# Tuning an antibody against an HD domain protein

The target is an HD domain-containing protein from Pseudomonadota, possibly just one domain of it: MTWSSPAVNHWTAAIDPVLSRALKAHDASIAEHCDRVASLAVLLGKAVGLLQHDLAVLTLSAHLHDIGKMDIPDAILRKAGPLDAMERAVMQTHSVRGEGIILAHRDLSFRKEIATVVRHHHEHWNGGGYPDGLRTGAIPLLSRILSVIDSYDAMTSPRPYHRVRTHAAALSTLDAERGVKHDPALLDAFLACRFK

The starting binder is an antibody Fv: VH: EVQLVESGGGLVQPGGSLRLSCAASGFTFKYGQMHWVRQAPGKGLEWVASILMGIGTAYYADSVKGRFTISADTSKNTAYLQMNSLRAEDTAVYYCAREDQEDNIFYWGQGTLVTVSS VL: DIQMTQSPSSLSASVGDRVTITCRASQSISDDLAWYQQKPGKAPKLLIYSADKLESGVPSRFSGSRSGTDFTLTISSLQPEDFATYYCQQYYSRPITFGQGTKVEIK

Numbering runs sequentially along each chain. The prefixes H: and L: mark the antibody's heavy and light chains, and unprefixed residues belong to the target. Every structure here is a model, and every binding verdict is computed from it rather than measured.

The site centres on a short loop, Gly49 to Leu51. On one side, Val48, Leu141, Ala185, Leu186 and Ala189 form a hydrophobic patch, met by H:Tyr31, H:Ile55 and H:Thr57. On the other, polar Gln52, His53 and Asp54 face the light chain. Between them, H:Gln33 hydrogen-bonds to the Gly49 backbone.

## Trial 1: H:L52F/L:R94P

If H:L52F/L:R94P is introduced, predicted binding becomes far worse. H:Leu52 in CDR-H2 originally grazes Val48, Gly49, Leu50 and Leu141, while L:Arg94 in CDR-L3 rests on Leu51 and forms a salt bridge with Asp54. The variant cannot be placed reliably on the target. Proline cannot make that bridge, and phenylalanine may crowd the loop, so either edit could be responsible.

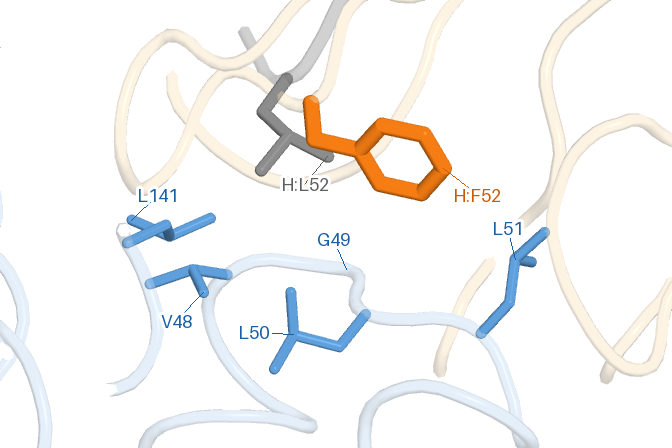
H:L52F laid onto the earlier design's pose, with the old side chain gray, the new one orange, and target Val48, Gly49, Leu50, Leu51 and Leu141 blue. In every panel, a dashed line is a polar contact in that particular model; the text counts only contacts that most of the models share.

## Trial 2: H:I55V/H:Y59F

When H:I55V/H:Y59F enters CDR-H2, modelled binding declines sharply. Beforehand, H:Ile55 nestles against Val48, Ala185 and Leu186, and H:Tyr59 brushes Asp54 and Leu141. Afterwards, the binding arrangement is uncertain. Valine may be too short for the patch, but the missing tyrosine hydroxyl could also matter.

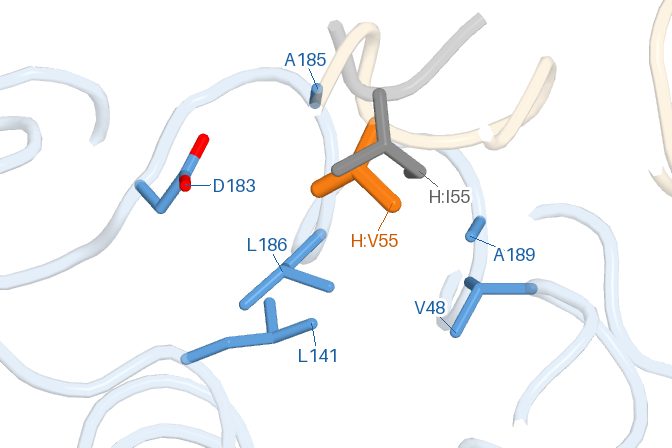
H:I55V beside target Val48, Leu141, Ala185 and Leu186.

## Trial 3: H:Q101Y

Consider H:Q101Y in CDR-H3, which is predicted to weaken binding greatly. Glutamine lies against Ala47, whereas tyrosine leans on Lys46 instead. A rigid ring may suit this helix end less well than a slim, flexible amide.

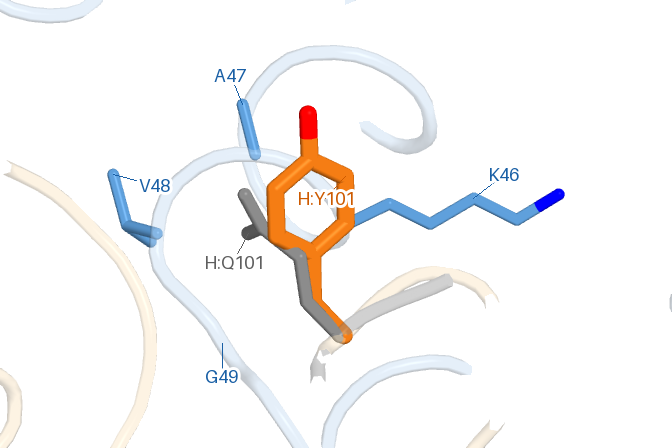
H:Q101Y with target Lys46, Ala47, Val48 and Gly49.

## Trial 4: H:G54W/H:Y59R

If CDR-H2 takes H:G54W/H:Y59R, the computed verdict is a large impairment. H:Gly54 starts out just reaching Ala185, and H:Tyr59 skims Asp54 and Leu141. The variant yields no dependable placement. Tryptophan might overfill the space or strain a turn that needs glycine, though its effect cannot be separated from arginine's.

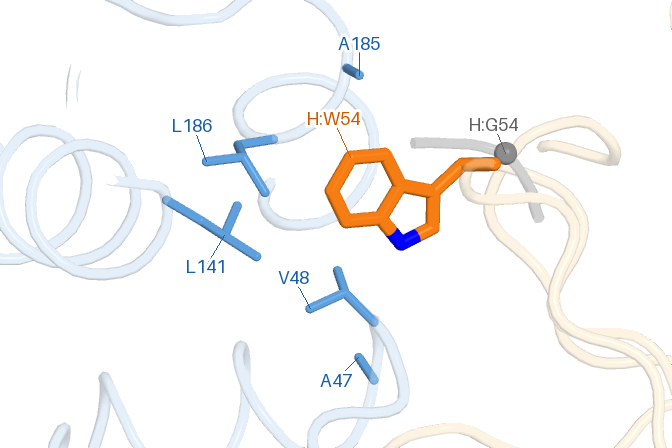
H:G54W near target Val48, Ala185 and Leu186.

## Trial 5: H:I55L

When H:I55L is made alone, predicted binding declines. Leucine keeps isoleucine's contacts with Val48, Ala185 and Leu186 and adds Leu141, but L:Asp32 loses its packing against Gln52. The two side chains are equal in size, so the patch seems sensitive to shape. The starting design remains the best so far.

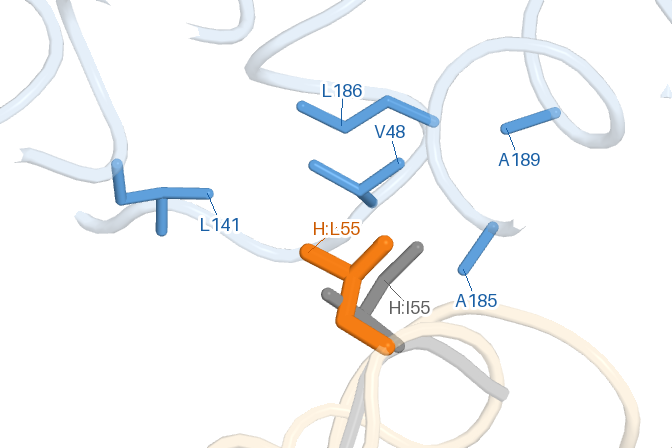
H:I55L among target Val48, Leu141, Ala185, Leu186 and Ala189.

## Trial 6: H:Y31F

Consider H:Y31F in CDR-H1, which improves modelled binding and is kept. Tyrosine covers Val48 and Ala189 and hydrogen-bonds to the Ala189 backbone. Phenylalanine gives up that bond, retains the packing and also meets Asp188. A hydroxyl must shed water to enter an interface, and here its bond may not repay that cost.

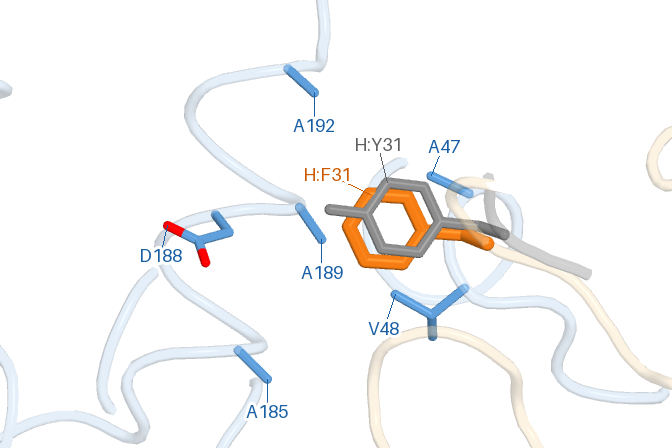
H:Y31F beside target Val48, Asp188 and Ala189.

## Trial 7: L:D32N

If L:D32N is added in CDR-L1, the prediction is an improvement, and the edit carries forward. In the best design so far, the aspartate only grazes Gln52. Asparagine settles against it, although H:Thr57 loses its packing with Leu141. A neutral amide is plausibly easier than a charged group to tuck beside glutamine.

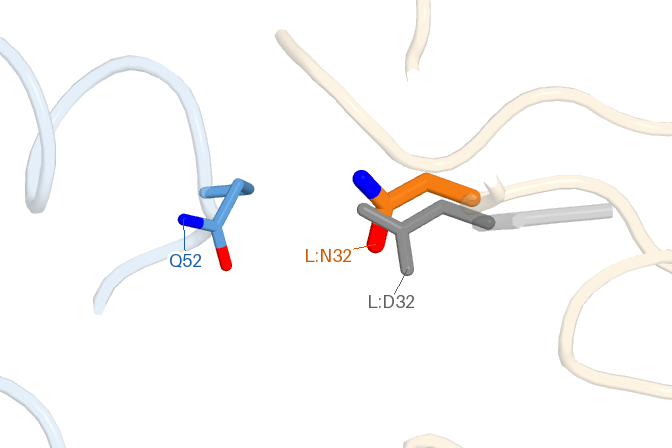
L:D32N next to target Gln52.

## Trial 8: H:F31Q/L:S93T

When H:F31Q/L:S93T is introduced, computed binding declines. Where H:Phe31 presses against Val48, Asp188 and Ala189, glutamine merely skims Ala47, Val48 and Ala189. In CDR-L3, threonine meets His53 as serine does. Elsewhere, H:Ile55 gains Leu141 and L:Arg94 loses its salt bridge to Asp54. The missing ring and the broken bridge are both plausible causes.

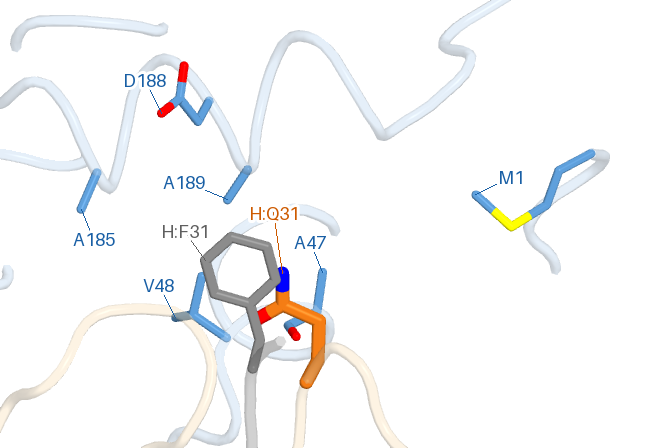
H:F31Q with target Ala47, Val48, Asp188 and Ala189.

## Trial 9: H:F31Y

Consider the reversion H:F31Y, which leaves predicted binding about the same. Tyrosine covers Val48 and Ala189 without phenylalanine's Asp188 contact or its own earlier hydrogen bond. The antibody shifts, and H:Thr57 regains Leu141. With L:Asn32 present, either ring serves, suggesting that phenylalanine's earlier advantage depends on context. H:Phe31 stays.

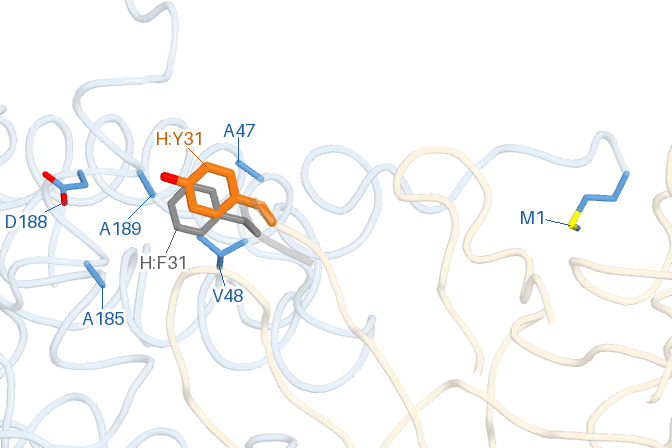
H:F31Y near target Val48, Asp188 and Ala189.

## Trial 10: L:Y92F

If L:Y92F is made in CDR-L3, the modelled verdict is essentially no change. Both rings lie against Gln52 and His53. The backbone-to-backbone hydrogen bond with His53 survives, while the one with Gln52 drops out. The hydroxyl appears dispensable, but with nothing gained, tyrosine is retained.

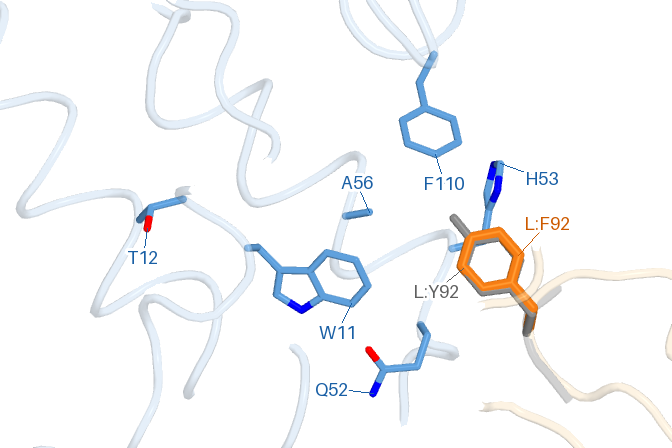
L:Y92F beside target Gln52, His53, Ala56 and Phe110.

## Trial 11: H:L52S/H:Y59W

When CDR-H2 receives H:L52S/H:Y59W, expected binding declines. Serine trades leucine's glancing contacts around the target loop for a hydrogen bond to the Val48 backbone. Tryptophan leaves Asp54 and only brushes Val48, Gly49, Leu50 and Leu141. The antibody moves, H:Ile55 picks up Ala189, and L:Arg94 exchanges its salt bridge for a bond to the Gly49 backbone. The new hydrogen bonds apparently fail to offset what is lost.

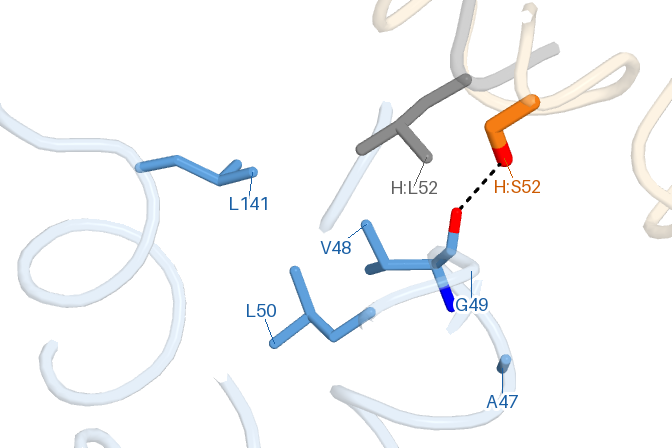
H:L52S with target Val48, Gly49, Leu50 and Leu141.

## Trial 12: H:E99Y/L:I96L

Consider H:E99Y/L:I96L, which improves predicted binding, so both edits are kept. In CDR-H3, glutamate hardly reaches Leu51, but tyrosine rests against it. In CDR-L3, leucine touches Leu51 as lightly as isoleucine does, and L:Arg94 stops packing there. Replacing a charge with a ring beside a hydrophobic residue is a reasonable explanation, though neither edit is tested alone.

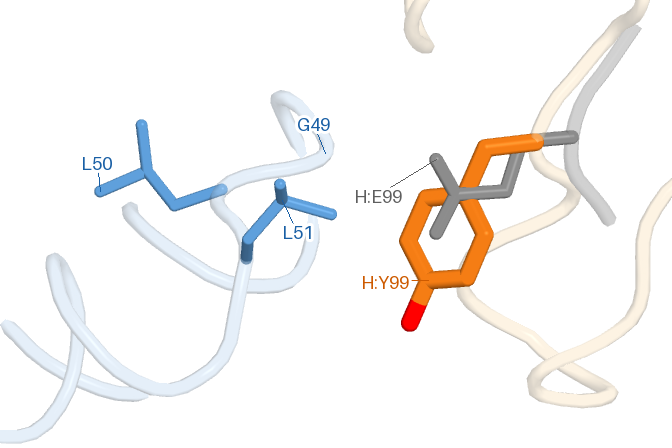
H:E99Y beside target Gly49, Leu50 and Leu51.

## Trial 13: H:Q101Y

If H:Q101Y is tried in this newer background, computed binding worsens. By now, glutamine hydrogen-bonds to the Ala47 backbone and lies against Gly49. Tyrosine replaces both interactions with packing against Lys46 and Ala47. Helix ends expose backbone carbonyls, which may help explain why the amide is preferred in both backgrounds.

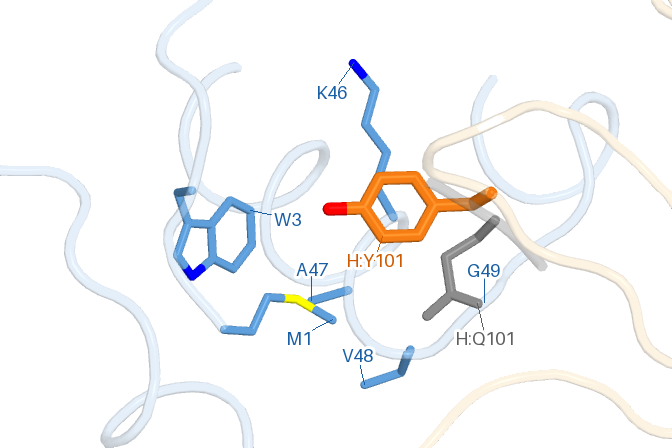
H:Q101Y near target Lys46, Ala47, Val48 and Gly49.

## Trial 14: H:M34L

When H:M34L is introduced in CDR-H1, predicted binding holds steady. Neither residue makes lasting contact with the target. This position usually points into the antibody's core, where a similar hydrophobic side chain can often substitute. Methionine stays.

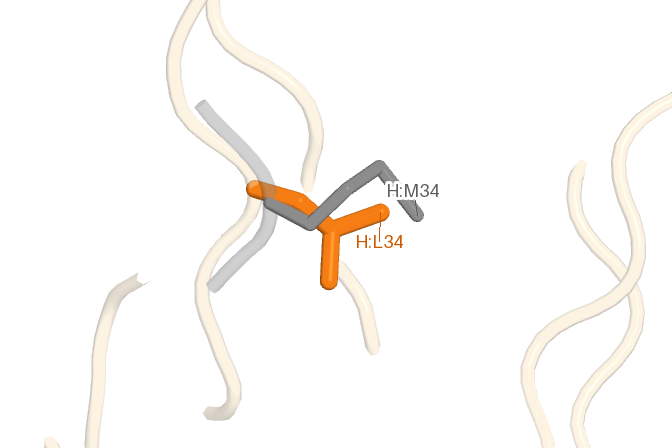
H:M34L, with no target residue close enough to draw.

## Trial 15: H:M53L

Consider H:M53L in CDR-H2, which leaves modelled binding roughly unchanged and is not adopted. Despite sitting near H:Ile55, neither methionine nor leucine engages the target consistently, which probably explains the indifference.

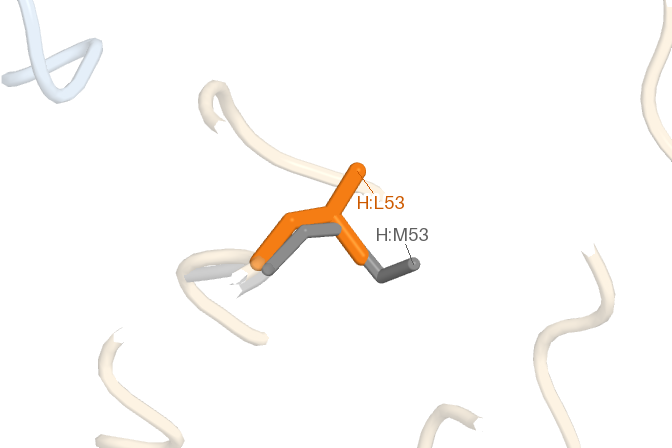
H:M53L, with no target residue within drawing range.

## Trial 16: L:L96K

If L:L96K is introduced in CDR-L3, predicted binding becomes far worse. Leucine only grazes Leu51, whereas lysine presses against it, and L:Arg94 regains its own Leu51 contact. Those added contacts do not explain the loss. A likely cost is burying a positive charge beside a hydrophobic side chain.

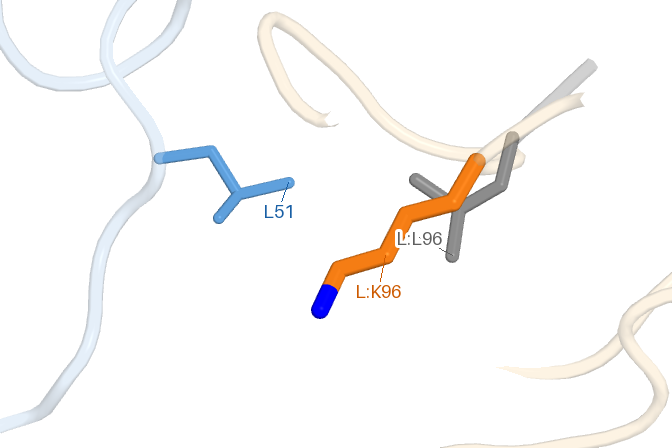
L:L96K next to target Leu51.

## The resulting design

The best design overall comes from trial 12 and carries H:Y31F/H:E99Y/L:D32N/L:I96L: VH: EVQLVESGGGLVQPGGSLRLSCAASGFTFKFGQMHWVRQAPGKGLEWVASILMGIGTAYYADSVKGRFTISADTSKNTAYLQMNSLRAEDTAVYYCARYDQEDNIFYWGQGTLVTVSS VL: DIQMTQSPSSLSASVGDRVTITCRASQSISDNLAWYQQKPGKAPKLLIYSADKLESGVPSRFSGSRSGTDFTLTISSLQPEDFATYYCQQYYSRPLTFGQGTKVEIK

It is predicted to bind far better than the starting antibody, and its interface is modelled with confidence.

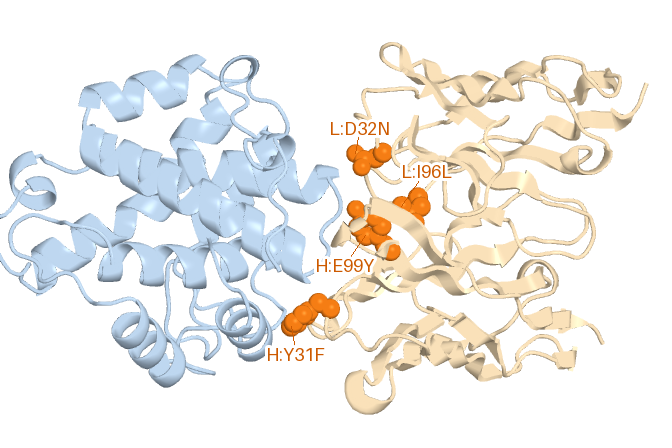
The final complex, with the target pale blue, the binder pale orange, and side chains that differ from the start as orange spheres.

## What this target wants

On the hydrophobic patch, the predictions favor an aromatic ring at H:31 over Val48 and Ala189, and isoleucine at H:55 against Val48, Ala185 and Leu186. Around the central loop, they favor amides that bond to the target's backbone: H:Gln101 at Ala47 and the never-varied H:Gln33 at Gly49. Leu51 appears to prefer uncharged neighbours, supplied by H:Tyr99 and L:Leu96 together.

On the polar side, the favored arrangement has either tyrosine or phenylalanine at L:92, bonded through its backbone to His53, with L:Ser93 alongside and L:Arg94 paired with Asp54. Asparagine is preferred to aspartate at L:32, although its Gln52 contact is not prominent in the final model.

The predictions argue against lysine at L:96, tyrosine at H:101 and leucine at H:55. They also disfavor the combinations that lose the Asp54 salt bridge or alter H:52, H:54 or H:59, though those paired edits leave individual blame unsettled. Extra contacts alone are a poor guide here, since several variants gain them and are still predicted to bind worse.